Student: Which surface of the ribosomal subunit interface protein from Candidatus Komeilibacteria is our nanobody modelled to cover? Here are the sequences, each numbered sequentially from its first residue.

Target, possibly a single domain: MEYQVYSKNVFVTDSLSEYLRMKMAHIDKLSVNPIACRVDVSRDAHHRKGEVFRIEINMTVPNRLLRIVEVQSDMRAAIDIATDKLLEQLKKYKSKAIDLRRGFSRLFKRQRRNSR

Starting nanobody: QVQLVESGGGVVQPGRSLRLSCAASGSISNIRTMGWYRQAPGKQRELVASINLKDGKTNYADSVKGRFTISRDNSKNTMYLQMNSLKPEDTAVYYCYAFDRRNLSPRKLKIVDYWGQGTQVTVSS

Folding the sequences together gives this model.
Amino acid sequence: MEYQVYSKNVFVTDSLSEYLRMKMAHIDKLSVNPIACRVDVSRDAHHRKGEVFRIEINMTVPNRLLRIVEVQSDMRAAIDIATDKLLEQLKKYKSKAIDLRRGFSRLFKRQRRNSR
Amino acid sequence: QVQLVESGGGVVQPGRSLRLSCAASGSISNIRTMGWYRQAPGKQRELVASINLKDGKTNYADSVKGRFTISRDNSKNTMYLQMNSLKPEDTAVYYCYAFDRRNLSPRKLKIVDYWGQGTQVTVSS
């Protein structure tokens, strides 16, 4: 998988990018083959404490854009929750695509039956 | 592009050893880290071992520390995983990976993961 990471008011260390990559690796197993993936990480410049770390993931897949936004008090926690939500959205995306194929197959079988 | 080819997997008895190899080819000059992940049936892919290609620093999962050793032959662009004292719990598909991290600008970086096809390791009596 390939993606770009944009940062604002937070330094993306090798350790943090490796952590993000580790969490994103679960998505590769879904065989979704995304067209593009952009990750934005930032820290709120106006507050010292609280939920100041933000991650936004925008993943383009065939006929859909999947967008996750998560804000937490810790950057690694934000990555964890955002990547888990992205994984669940991708599972739903795959399930919906399967249901469309099943619906088309059912319609095709009805047409064959009616032509008897 | 980077191609990774694993070899050395197989079926072995508990307590025995295996050595996995991963040959890297293509545009490998920007790779910072290589390593091994594994995935057992019904489980998530987990890190086993990694090595930083610039400074040689290694990391291991707690479950394999003292039993597995990751190494690299710089002259052959080949990474190895020596797996000693194998346990049934080590049964999994083992994937070689390479991690490319490139700064495109002060606030933008590109992350590219490369994966091998995997090699099966089965530890059974």
């Amino acid at each position: 998988m390939e993606y770009q990471v944009y940062s604002k008011n937070v330094f993306v260390t090798d350790s943090l990018s490796e952590y993000l990559r580790m969490k994103m690796a679960h998505i590769d197993k879904l065989s979704v083959n995304p067209i593009a993936c952009r990750v934005d990480v930032s820290r709120d410049a106006h507050h010292r404490k609280g939920e100041v770390f933000r991650i936004e993931i925008n993943m383009t897949v065939p006929n859909r854009l999947l967008r996750i936004v998560e804000v937490q008090s810790d950057m690694r926690a934000a990555i964890d929750i955002a990547t888990d939500k992205l994984l669940e959205q991708l599972k739903k995306y795959k399930s919906k695509a399967i249901d469309l194929r099943r619906g088309f197959s059912r319609l095709f079988k009805r047409q064959r039956r009616n032509s008897r | 592009q980077v191609q990774l080819v694993e070899s050395g997997g197989g079926v072995v008895q508990p307590g025995r050893s295996l050595r996995l190899s991963c040959a890297a080819s293509g545009s490998i000059s920007n790779i910072r880290t290589m390593g091994w992940y594994r995935q057992a049936p019904g489980k998530q892919r987990e890190l086993v071992a990694s090595i930083n290609l610039k400074d040689g620093k290694t990391n291991y999962a707690d479950s394999v520390k003292g039993r597995f050793t990751i190494s690299r032959d710089n002259s052959k662009n080949t990474m190895y995983l020596q797996m000693n004292s194998l346990k049934p719990e080590d049964t999994a598909v083992y994937y070689c990976y390479a991690f490319d991290r490139r700064n495109l600008s002060p606030r933008k970086l590109k992350i590219v993961d490369y994966w091998g096809q995997g090699t099966q390791v089965t530890v059974s009596s």

Tutor: The site comprises the target's N-terminal strand, a short loop and the helix that follows. All structures and binding effects here are computed, not measured. The starting nanobody has no reliable placement on the target. We compare each mutant with the template, the best design so far.

Student: What does R101I do in the binder's CDR3?

Tutor: Predicted binding is weaker. A long, positive side chain becomes a branched hydrocarbon, but neither design docks convincingly, so no contact explains the loss.

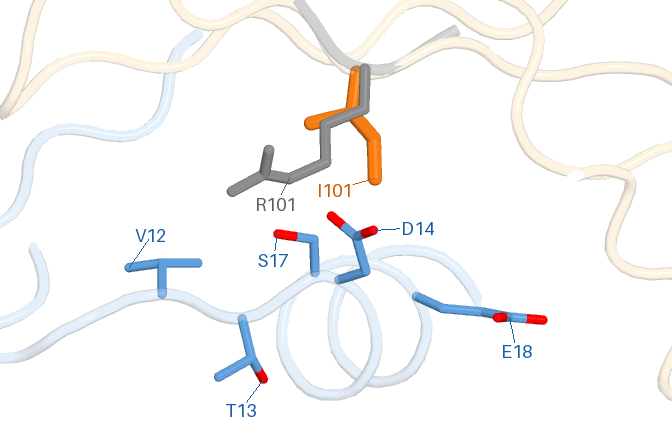
R101I near target V12, T13, D14, S17 and E18, with the old side chain gray, the new one orange and target residues blue. These views use one predicted model apiece and draw its polar contacts as dashes; the discussion ignores those that don't recur across predictions.

Student: And R107G, in the same loop?

Tutor: Predicted binding is essentially unchanged. With or without this side chain, the binder's position remains uncertain.

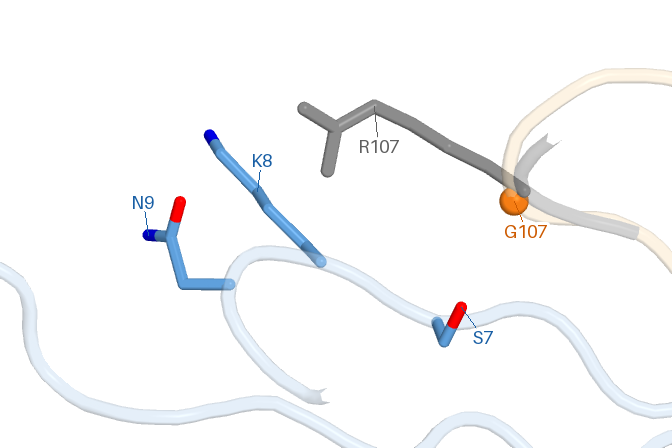
R107G with target S7, K8 and N9.

Student: What about I111D, also in CDR3?

Tutor: It weakens predicted binding. Trading a hydrophobic side chain for a charge may be costly, though neither model is dependable enough to show why.

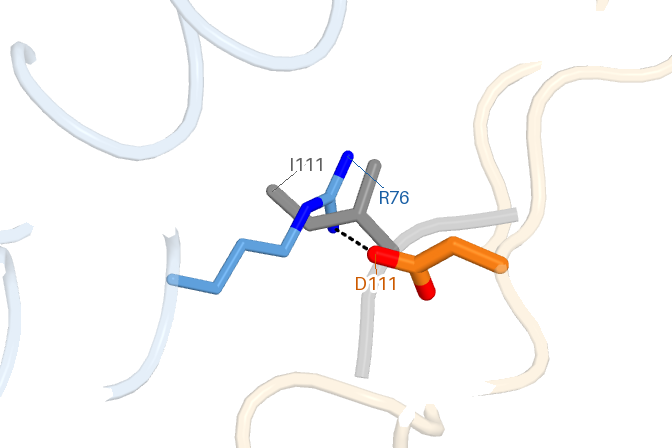
I111D with target R76, the old binder laid onto the new pose.

Student: How does F99K fare?

Tutor: Predicted binding is weaker here too. CDR3 gives up an aromatic ring for a flexible, positive chain, and there are still no trustworthy contacts to interpret. The starting sequence remains the template.

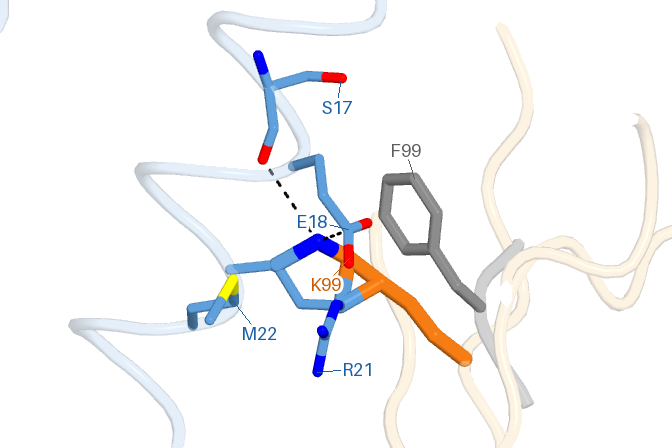
F99K with target S17, E18, R21 and M22.

Student: Suppose we change CDR3 with K108L+V112T?

Tutor: Predicted binding is much stronger, and a well-defined complex appears. Binder L108 rests against Q4 and Y6 on the target strand, while binder T112 touches target E2 and hydrogen-bonds to it. Leucine plausibly suits the tyrosine ring, and threonine offers a hydroxyl that valine lacks. The replacements come together, so neither can take the credit alone. This mutant becomes the template.

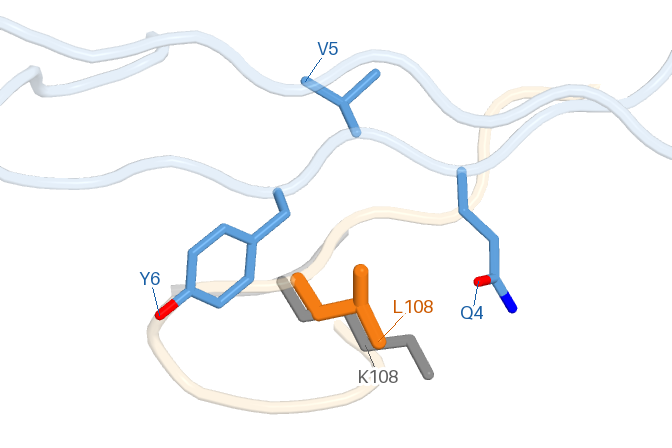
K108L with target Q4, V5 and Y6.

Student: What happens with L109V on that template?

Tutor: Predicted binding holds about steady. The shorter CDR3 side chain loses contact with target V12, but its backbone hydrogen bond to target V5 survives. Binder I111 also gains contact with target S17, perhaps compensating. We keep L109.

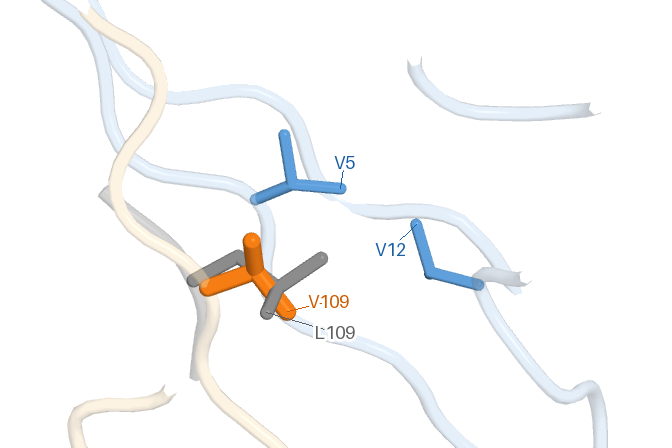
L109V with target V5 and V12.

Student: And R32E, over in CDR1?

Tutor: Predicted binding becomes far weaker, with no reliable docking. Binder R32 only grazes target D14, so lost packing hardly explains it. More likely, reversing the charge brings repulsion from the target's acidic D14 and E18.

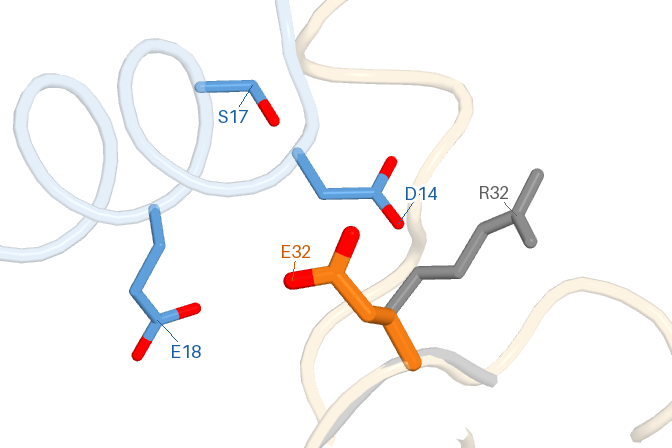
R32E with target D14, S17 and E18, the mutant laid onto the earlier design's pose.

Student: What comes of R101Y+L109W?

Tutor: Much weaker predicted binding, and the placement becomes uncertain. In the template, binder R101 forms a salt bridge with target D14 and hydrogen-bonds to S17 and the backbone of V12 and T13. Tyrosine cannot reproduce that network. Tryptophan may also crowd the spot where binder L109 meets target V12, but this pair cannot separate the effects.

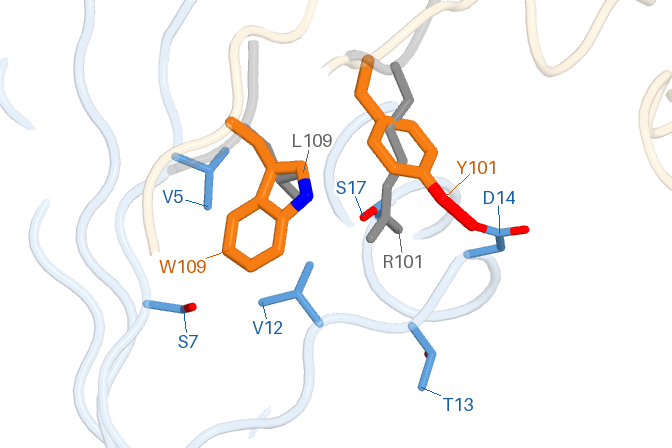
R101Y+L109W with target V5, S7, V12, T13, D14 and S17.

Student: How about I111S+T112I?

Tutor: Predicted binding is far weaker, and the defined complex is lost. Binder I111 lies against target Y3 and V5, with a backbone hydrogen bond to Y3. Serine offers little of that hydrophobic cover, while isoleucine at 112 lacks a hydroxyl for target E2. Either replacement, or both, could be responsible.

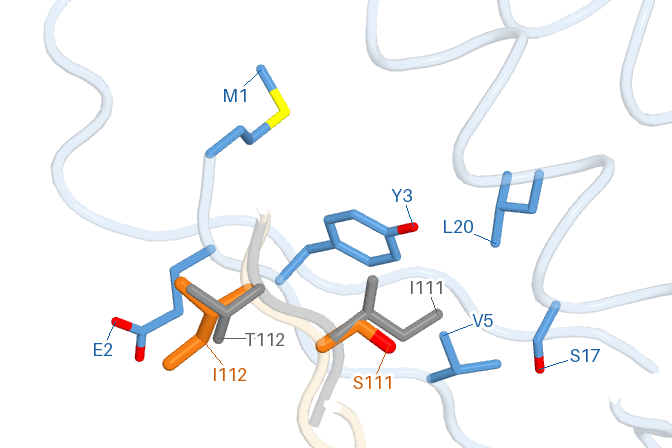
I111S+T112I with target M1, E2, Y3, V5, S17 and L20.

Student: What does R101W do by itself?

Tutor: It makes predicted binding much weaker, leaving no convincing pose. Tryptophan is large but uncharged, and has one side-chain hydrogen-bond donor where arginine has several. With isoleucine also faring worse earlier, I infer that the target's D14 and exposed loop carbonyls favor arginine's charge and donors over mere bulk.

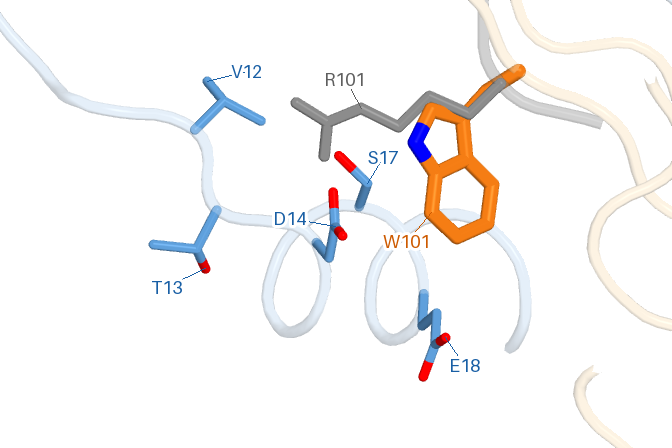
R101W with target V12, T13, D14, S17 and E18.

Student: And F99L?

Tutor: Predicted binding is weaker. Binder F99 spreads across S17, E18 and R21 on the target helix, whereas leucine reaches only R21. A new hydrogen bond from binder N52 to target D14 apparently does not make up for it. The broad ring seems to cover this patch better.

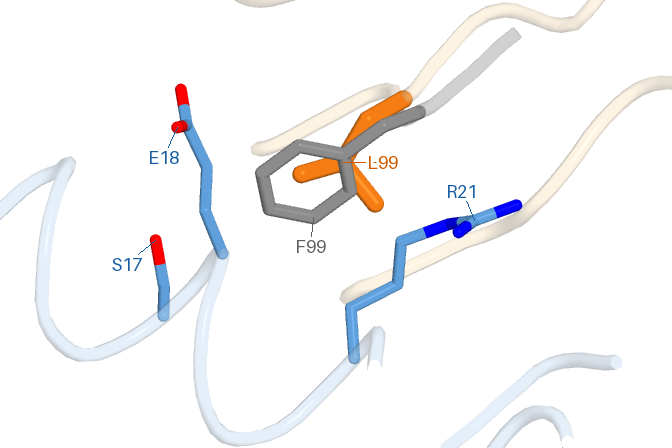
F99L with target S17, E18 and R21.

Student: What about T33V in CDR1?

Tutor: This gives weaker predicted binding. Valine has nearly threonine's shape and still touches target E18, but cannot hydrogen-bond to it. That points to the hydroxyl as the useful part.

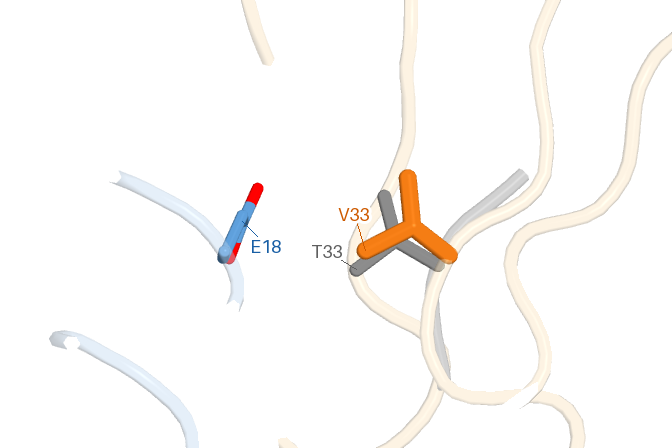
T33V with target E18.

Student: How does L109R turn out?

Tutor: Predicted binding is much weaker, and the binder no longer docks reliably. Leucine sits against target V12 while its backbone pairs with V5. Since valine is tolerated, the likely problem is pushing a long, charged chain into a nonpolar spot.

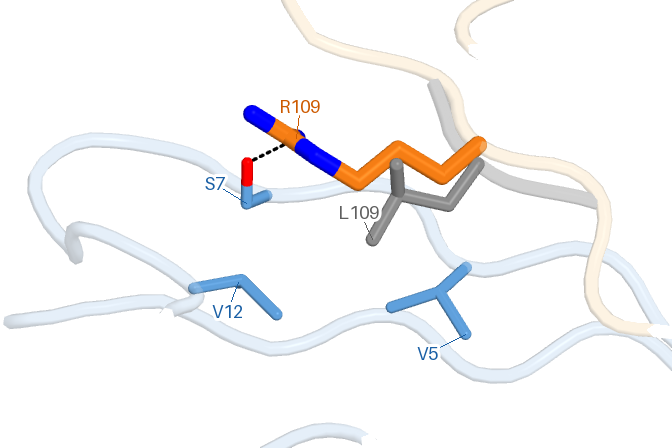
L109R with target V5, S7 and V12.

Student: And R107G+K110R, both in CDR3?

Tutor: There is little change in predicted binding. Glycine gives up contact with target Y6 and one hydrogen bond to S7, but keeps the backbone pairing with S7. Binder R110 still touches target E2, though without lysine's salt bridge, and binder R101 loses its bond to target T13. These contacts seem dispensable together, provided the backbone pairing persists. The template stays.

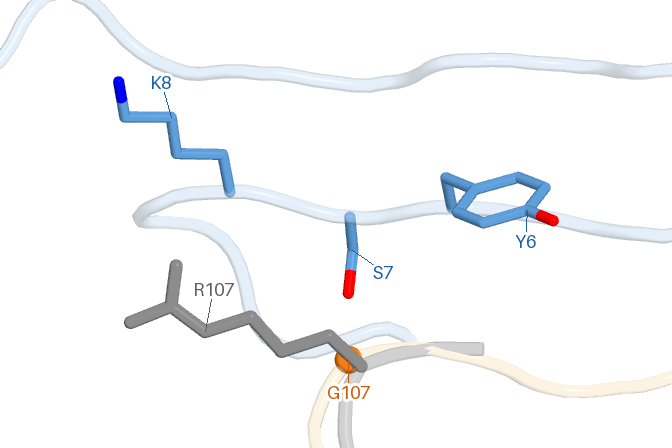
R107G with target Y6, S7 and K8.

Student: What does I111L do?

Tutor: Predicted binding is stronger. Leucine preserves the backbone bond to target Y3 and the packing against Y3 and V5, and also reaches S17. Branching farther from the backbone may let it fit better between strand and helix. We carry L111 into the template.

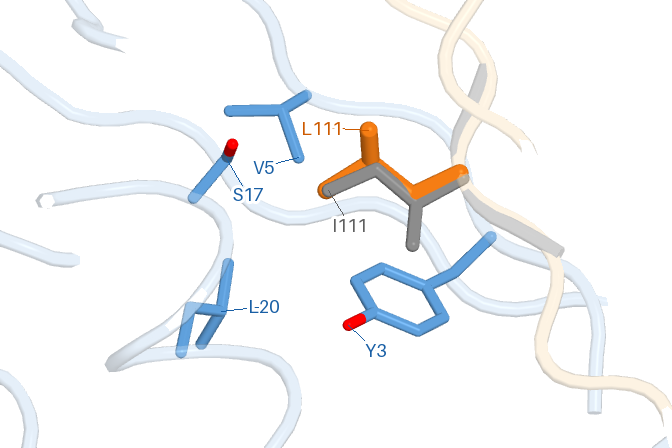
I111L with target Y3, V5, S17 and L20.

Student: And T33S?

Tutor: It strengthens predicted binding and joins the template. Serine keeps the hydrogen bond to target E18 while shedding threonine's packing against it. Taken with the valine result, this suggests that the hydroxyl matters and the methyl group may get in the way.

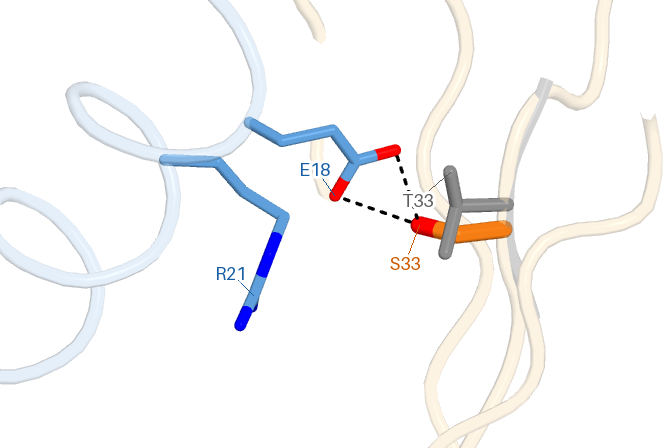
T33S with target E18 and R21.

Student: What happens with F99Y?

Tutor: Predicted binding is far weaker. Tyrosine gains a hydrogen bond to target S17 and stays against R21, but loses the packing on S17 and E18. Binder R101 also loses its bond to target T13, and binder L111 its contact with S17. The added hydroxyl probably shifts the ring and disturbs its neighbors, so we keep F99.

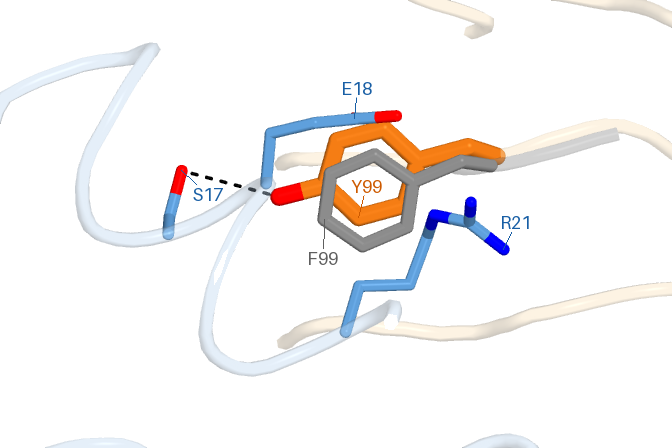
F99Y with target S17, E18 and R21.

Student: Which design is best overall?

Tutor: The one carrying T33S+K108L+I111L+V112T. Its predicted binding is much stronger than the starting nanobody's, and its interface is modelled with confidence.

Its sequence: QVQLVESGGGVVQPGRSLRLSCAASGSISNIRSMGWYRQAPGKQRELVASINLKDGKTNYADSVKGRFTISRDNSKNTMYLQMNSLKPEDTAVYYCYAFDRRNLSPRLLKLTDYWGQGTQVTVSS

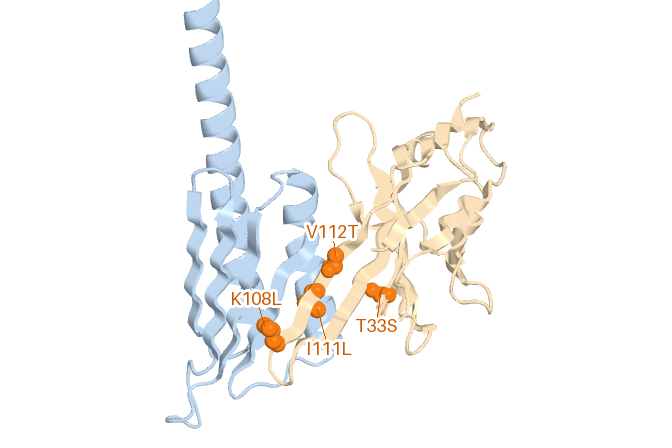
The whole final complex, with the target pale blue, the binder pale orange and side chains that differ from the start as orange spheres.

Student: So what does this target want from a binder?

Tutor: The predictions favor a CDR3 that runs alongside the target's first strand, with binder residues 107, 109, 111 and 113 pairing backbone to backbone with target S7, V5, Y3 and M1. Along it, they favor leucine at 111 and a modest hydrophobic residue, leucine or valine, at 109. Binder L108 and T112 are supported as a pair, although in the final model T112 touches target E2 without the hydrogen bond.

At the target's loop and helix, they favor binder R101 for D14 and the nearby carbonyls, F99 across S17, E18 and R21, and a small hydroxyl side chain at 33 for E18. The model also shows salt bridges from binder K54 to target D14 and from binder D113 to target R21, plus framework hydrogen bonds to target R21, D28 and K29, though no mutant probes these.

The predictions argue against a negative charge at binder position 32, charged side chains at 109 or 111, hydrophobic substitutes for R101 and removing the hydroxyl at 33. At 99, lysine, leucine and even tyrosine all fall short of phenylalanine.